# Substitutions in a minibinder against RuvC

The target was the crossover junction endodeoxyribonuclease RuvC from Chloroflexota.

Target sequence: MRAGGELPEPRSASLPLRVLGIDPGLAVTGYAIVDERGQGGTLVTSGTVKSTTKMARADRLGRIFDATRALIEEFAPHEVAIEQQYVGDNVRSAMVVGEARAAAMVAASISGLPVFEFAPRSVKESVTGWGAAPKQQVAQMVLVALGLTDVSGPLDVTDAAAIALARIADARIEIAMARR

Starting binder: EDEDEDEESSEDLADAVIDMAMEVAKEAAKQGKSEDEILEELRALVQALGFPPLFRYLKAIVKMVQ

Backbone model:
Amino acid sequence: MRAGGELPEPRSASLPLRVLGIDPGLAVTGYAIVDERGQGGTLVTSGTVKSTTKMARADRLGRIFDATRALIEEFAPHEVAIEQQYVGDNVRSAMVVGEARAAAMVAASISGLPVFEFAPRSVKESVTGWGAAPKQQVAQMVLVALGLTDVSGPLDVTDAAAIALARIADARIEIAMARR
Amino acid sequence: EDEDEDEESSEDLADAVIDMAMEVAKEAAKQGKSEDEILEELRALVQALGFPPLFRYLKAIVKMVQ
Repeated sequence: MRAGGELPEPRSASLPLRVLGIDPGLAVTGYAIVDERGQGGTLVTSGTVKSTTKMARADRLGRIFDATRALIEEFAPHEVAIEQQYVGDNVRSAMVVGEARAAAMVAASISGLPVFEFAPRSVKESVTGWGAAPKQQVAQMVLVALGLTDVSGPLDVTDAAAIALARIADARIEIAMARR
Repeated sequence: EDEDEDEESSEDLADAVIDMAMEVAKEAAKQGKSEDEILEELRALVQALGFPPLFRYLKAIVKMVQ
């Protein structure tokens, strides 16, 4: 029996999809919860999880894990969408982002939520039509999609909302294609 | 009286765009075009219609019409 670990109720086709978007980073993890609405979404909440190098790394990861679980418990999203890390010139930095990502993924998994992963280019393409779009242009399109004039806070918040919006768009296409 | 017939749900739009993409893919395949040629036509269609999320699904659409 699955006592104490019950999965959230599955989304019905008639209810708006609610997605928790995560833009992972050890020092700053951005999050946004977006409800599906029309061609865009409604911002339910957003923010950041912050930590510093004065904290032990395990405690920083634990903070991300705890915050992700708390968001899931409070807002009951149906899905979690997380951006994949980019491996560029600094492998060590990419590994640290990967650890932050894993902390959020584990929190989502033990909460019984499906996790969807997005390459950064896929998120940009979904939101703007341009896979190499500048961050400010992505942020502008996010505001349009959410019906907002601005979103207070760092770009990590708009990046997290972009990830959630990208997943919402995918979900609608998946439903439409399944009818075929 | 004015009717609000211009508002389209995103589910209806996705259905319409997917149907158009499938028809373009079917016609291109009938003409003997390669998968890459069909994908190029589908990318142009999606760009013209302004439905960027579908870009990630174009290969799936090509498979659906084969």

All structures and outcomes here were predicted by computer, and none was checked by experiment.

## Step 1: F55M

F55M raised predicted affinity and became the incumbent. In binder helix 3, methionine lay against target E125 just as phenylalanine had. Binder R56 also reached E125, while binder Y57 lost touch with target E174. A flexible side chain may have suited this polar spot better than a rigid ring, though the contacts gave no clear reason.

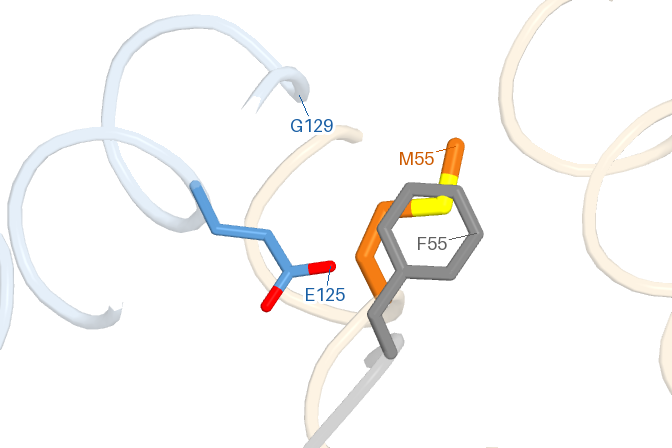
F55M near target E125 and G129, with the old side chain gray, the new one orange and target residues blue. These views use one predicted model apiece and draw its polar contacts as dashes; only those that persist from model to model count as bonds in the text.

## Step 2: D4S

The D4S variant and the incumbent were predicted to bind about equally, so D4 stayed. Neither side chain made lasting contact from the start of helix 1. Binder M55 picked up target G129, to no evident benefit.

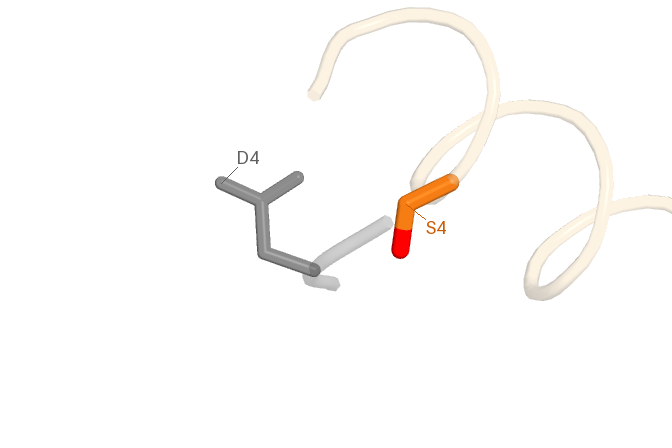
D4S, with the old binder laid onto the new pose and no target residue close enough to draw.

## Step 3: S10A

With S10A, the binder's modelled hold was weaker, and the incumbent stood. In helix 1, S10 had hydrogen-bonded to target R172 and the backbone of G38. Alanine, lacking a hydroxyl, only rested against target Q39 and R172. Those bonds apparently mattered in this background.

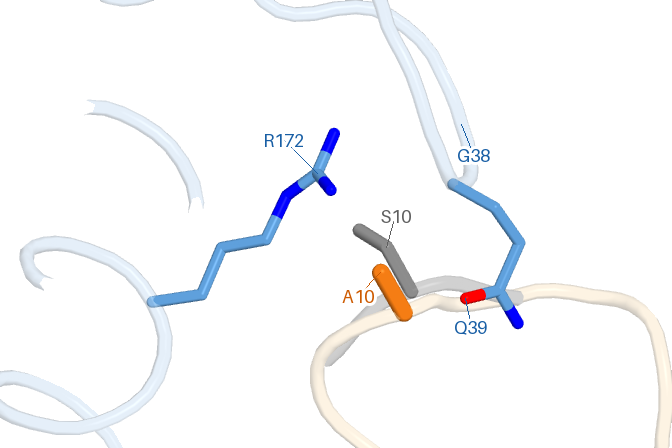
S10A beside target G38, Q39 and R172.

## Step 4: I18F, R56S, M64F

Predicted affinity fell sharply with I18F, R56S and M64F, which were discarded. The variant could not be placed reliably on the target. Binder R56 had formed a salt bridge with target D170 and touched F118, S122 and E125, a reach and charge that serine lacks. Binder I18 and M64 had lain near target M177 and R180, where rings might have been crowded. Any of these changes could have contributed.

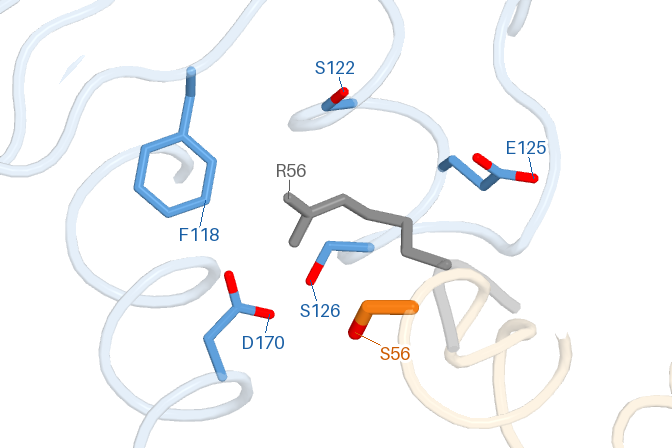
R56S near target F118, S122, E125 and D170, with the variant laid onto the earlier pose.

## Step 5: L54Y

Against the incumbent, L54Y was predicted to bind far more weakly and was dropped. In helix 3, L54 had packed against I173 on the target's last helix, while the tyrosine variant had no trustworthy pose. This hydrophobic contact probably had little room for a larger ring with a polar tip.

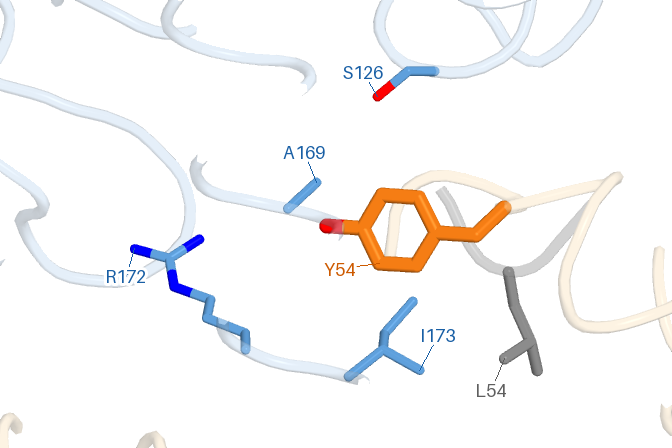
L54Y among target S126, A169, R172 and I173.

## Step 6: D19N

In the D19N variant, the computed hold weakened, so D19 stayed. This helix 1 aspartate had formed a salt bridge with target R180, and without it the pose was uncertain. Asparagine is nearly the same size but neutral, which suggested that the charge mattered.

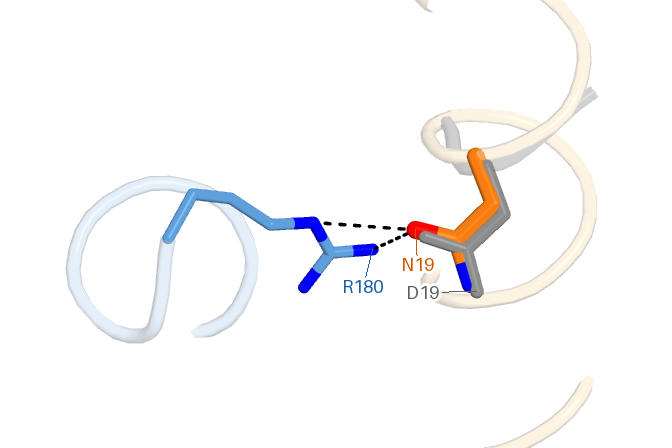
D19N beside target R180.

## Step 7: A14V, I18E, P53N

A14V, I18E and P53N sent predicted affinity far down and were not kept. No dependable pose emerged. Binder A14 had grazed target A176, I18 had lightly touched I173, A176, M177 and R180, and P53 had rested on A169. Putting a charge and an amide against these mostly nonpolar partners may have been costly, but no substitution was isolated.

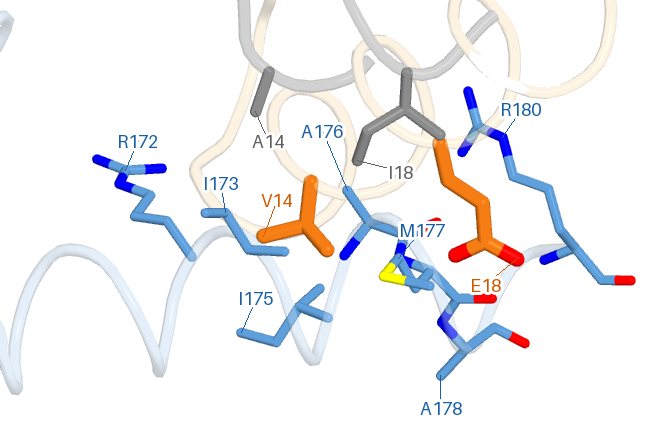
I18E and A14V near target I173, A176, M177 and R180, with the variant laid onto the earlier pose.

## Step 8: E7N, S10A, A14T

The variant with E7N, S10A and A14T was predicted to bind much more tightly and became the incumbent. Binder E7 had had no stable partner, whereas N7 touched target E36 and hydrogen-bonded to the G38 backbone. A10 gave up serine's hydrogen bonds but nestled against target G38 and Q39. T14 packed against target R172 and I173, where alanine had only grazed A176.

Binder E3 and D6 also engaged target R37, D6 through a salt bridge, while binder F51 lost target I173. Removing a negative charge near target E36 may have helped helix 1 settle along this loop. Since S10A alone had hurt, its companions presumably offset that cost or changed what position 10 needed.

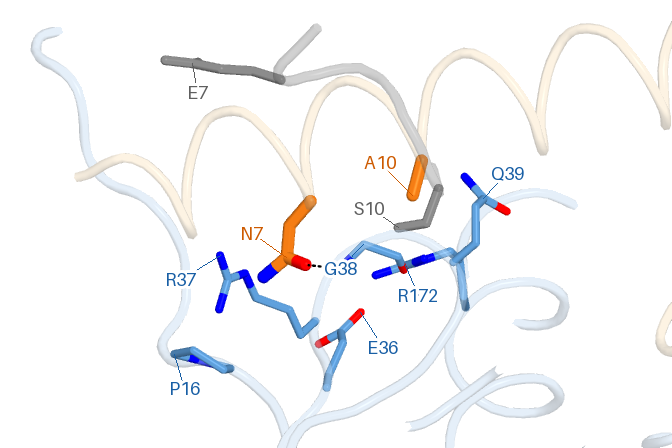
S10A and E7N near target E36, R37, G38, Q39 and R172.

## Step 9: E5R, A10D, I18V, A60I

With E5R, A10D, I18V and A60I, the modelled hold was much weaker, and the incumbent stood. Locally, D10 looked attractive, adding hydrogen bonds to target Q39 and the G38 backbone and a salt bridge with R172. Binder V18 met target A176 and M177 instead of R180, I60 pressed closer to M177, and position 5 stayed unengaged.

However, binder E3 and D6 lost target R37, and N7 lost its bond to G38. The new contacts may have come at the expense of that grip on the loop.

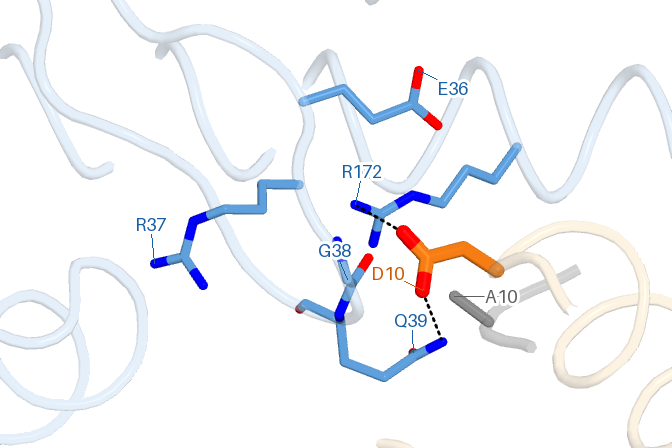
A10D beside target R37, G38, Q39 and R172.

## Step 10: D4I, D15Y, P52N

Predicted affinity dropped with D4I, D15Y and P52N, so none was kept. Binder Y15 lay against target A176 and R179 but lost aspartate's salt bridges with R179 and R180. N52 hydrogen-bonded to the backbone of target V127 and T128, where proline had simply packed, and I4 found no partner. Binder E11 also came near the like-charged target E36. The poorer charge pairing plausibly outweighed the new hydrogen bonds.

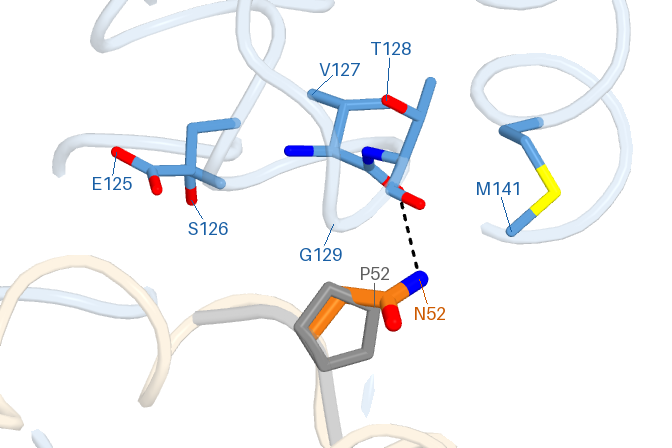
P52N beside target V127, T128 and G129.

## Step 11: D15W, F51Q, P52N

Relative to the incumbent, the D15W, F51Q and P52N variant was expected to bind far more weakly and was set aside. Its placement was unreliable. Tryptophan could not replace the charge pairing of D15 with target R179 and R180. Binder F51, in the loop before helix 3, had only brushed target Q39, while P52 had packed along V127 to G129. Losing D15 was again a suspect, but P52N had accompanied it each time.

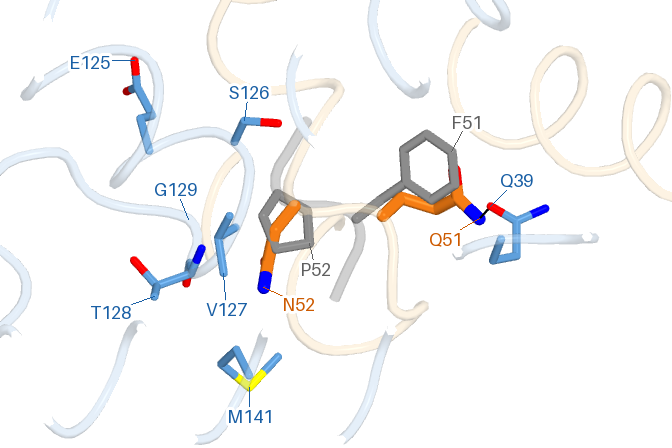
P52N and F51Q near target Q39, V127, T128 and G129.

## Step 12: L13F, M20K, A29I, A60P

With L13F, M20K, A29I and A60P, the predicted hold strengthened, and this variant became the incumbent. Binder F13 touched target Q39 less than leucine had, positions 20 and 29 remained unengaged, and P60, like alanine, only grazed target M177. Binder F51 regained target I173. The substituted residues' own contacts did not explain the gain, which may have reflected a shift within the binder.

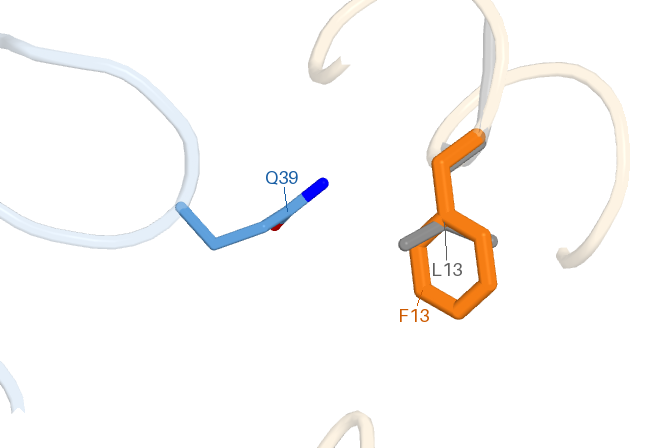
L13F beside target Q39.

## Step 13: D4S

On the new background, D4S left predicted affinity essentially flat and was not adopted. Binder D4 had skimmed target S14, and serine made no lasting contact. The aspartate again appeared to contribute little.

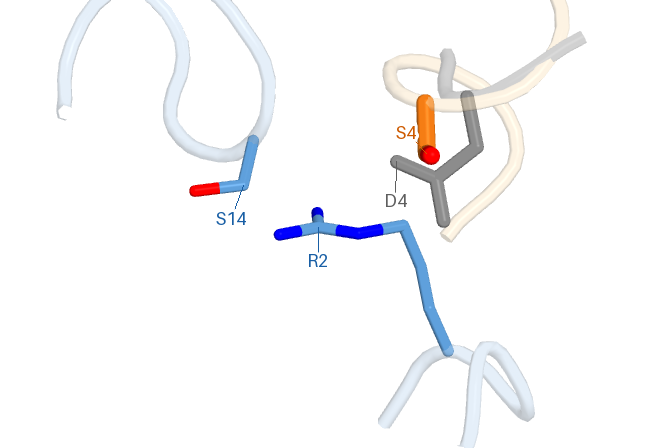
D4S near target R2 and S14.

## Step 14: I18S, F51Q, L54R, Y57H

The variant with I18S, F51Q, L54R and Y57H was predicted to bind far more weakly than the incumbent, which stayed. No credible pose was found. Binder F51 and L54 had covered target I173, and I18 had leaned on R180. Y57 had hydrogen-bonded to target D170 while lying across I173, E174 and M177. Making these side chains smaller or more polar together probably stripped away much of the hydrophobic interface.

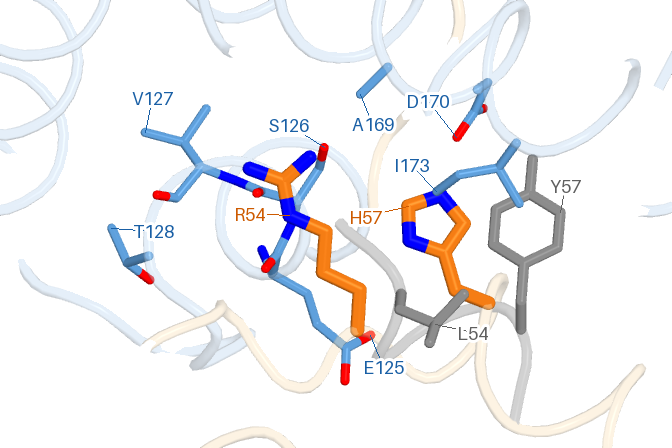
Y57H and L54R near target A169, D170 and I173, with the variant laid onto the earlier pose.

## Step 15: A10L, D15Y, L54R

With A10L, D15Y and L54R, the computed hold was far weaker, and the variant, whose pose was uncertain, was dropped. Leucine added bulk where A10 had sat close to target G38 and Q39. Tyrosine removed the acid facing target R179 and R180, and arginine put a charge where L54 had met target I173. Each was a plausible cause.

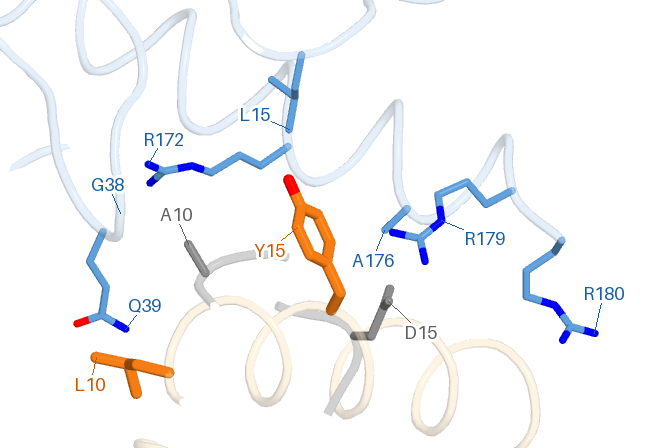
D15Y and A10L near target G38, Q39, R179 and R180.

## Step 16: E11D, Y57M, P60S

Predicted affinity fell steeply with E11D, Y57M and P60S, leaving the incumbent in place. The binder's position could not be resolved. E11 and P60 had made only glancing contact with target R172 and M177, respectively. Y57M was the likelier cause, since methionine lacks both the broad ring and the hydroxyl suited to bonding with target D170, but it was not tested alone.

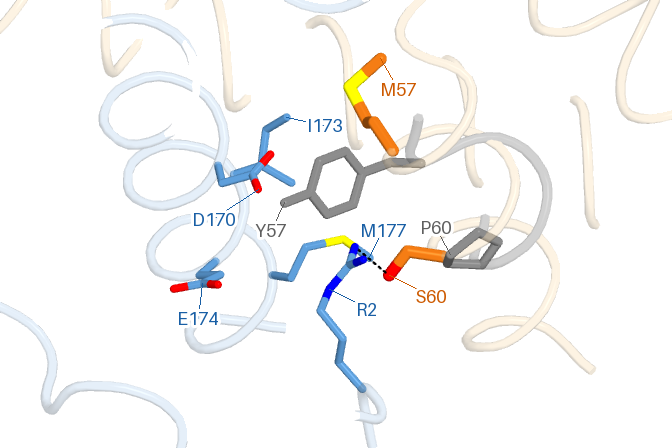
Y57M and P60S near target D170, I173, E174 and M177.

## Step 17: T14S, P52Y, P53K

Compared with the incumbent, the T14S, P52Y and P53K variant was modelled as binding much more weakly and was discarded. It had no reliable pose. Serine lacks the methyl group of T14, which had packed against target R172 and I173. Binder P52 and P53 had rested on target T128 and A169, so larger, less constrained residues may have disturbed both the fit and the start of helix 3.

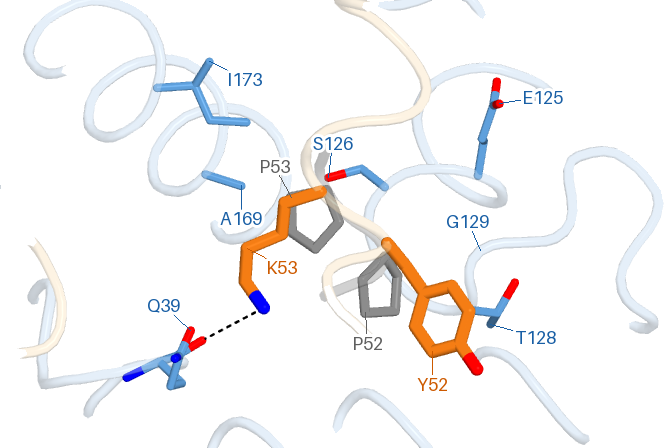
P52Y and P53K near target T128, G129, A169 and I173.

## Step 18: P52N, P53Y, R56W, Y57K

With P52N, P53Y, R56W and Y57K, the expected hold was far weaker, and none was carried forward. The pose was again unclear. The prolines that had met target T128 and A169 were gone, as were the R56 salt bridge and Y57 hydrogen bond to target D170. Lysine might in principle have paired with that aspartate, but it offered no ring to cover target I173 and M177.

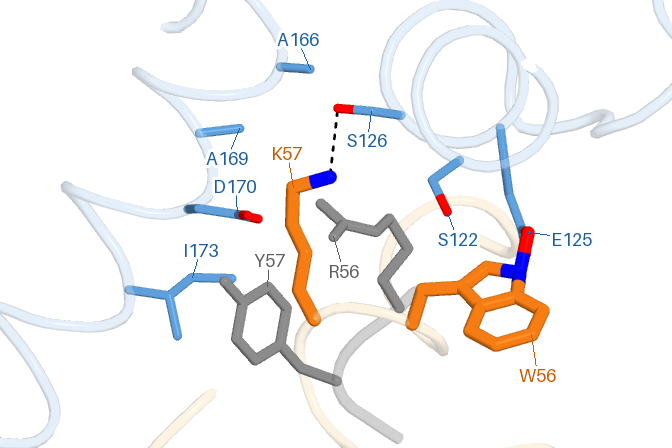
Y57K and R56W near target S122, E125, D170 and I173.

## The resulting design

The best design was the incumbent from step 12, carrying E7N, S10A, L13F, A14T, M20K, A29I, F55M and A60P. It had a confidently modelled interface and was predicted to bind much more tightly than the starting binder.

Final binder: EDEDEDNESAEDFTDAVIDKAMEVAKEAIKQGKSEDEILEELRALVQALGFPPLMRYLKPIVKMVQ

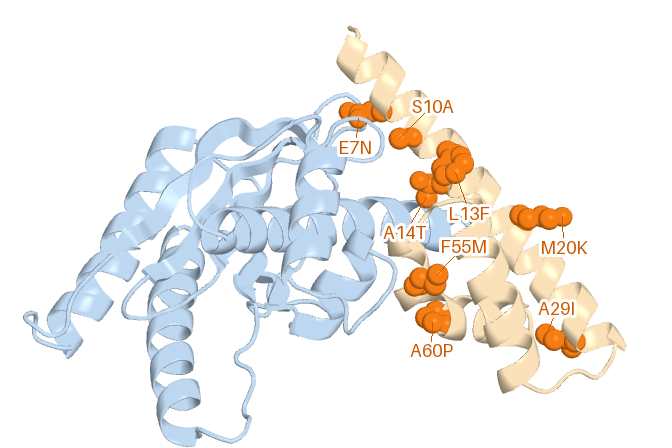
The whole final complex, with the target pale blue, the binder pale orange and side chains that differ from the start as orange spheres.

## What this target wants from a binder

The predictions favored hydrophobic cover for target I173, supplied by binder F51, L54 and Y57 with T14 alongside. Around it, they favored complementary charges: binder D15 and D19 facing target R179 and R180, E3 and D6 facing R37, and R56 facing D170, which Y57 also hydrogen-bonded.

Along the target loop from E36 to Q39, the favored combination was a neutral hydrogen-bonding N7 and a small A10, accompanied by T14. Helix 3 did best with compact prolines at 52 and 53 and methionine at 55, while binder I18, M22 and M64 provided nonpolar packing against target R180.

The clearest things to avoid, each seen in isolation, were tyrosine at 54, neutralizing D19, and S10A without its companions. Replacing D15, P52, P53, R56 or Y57 always accompanied weaker predicted binding, but only in combinations, so their individual importance remained an inference. New local contacts were no guarantee of a better prediction when established ones were lost elsewhere.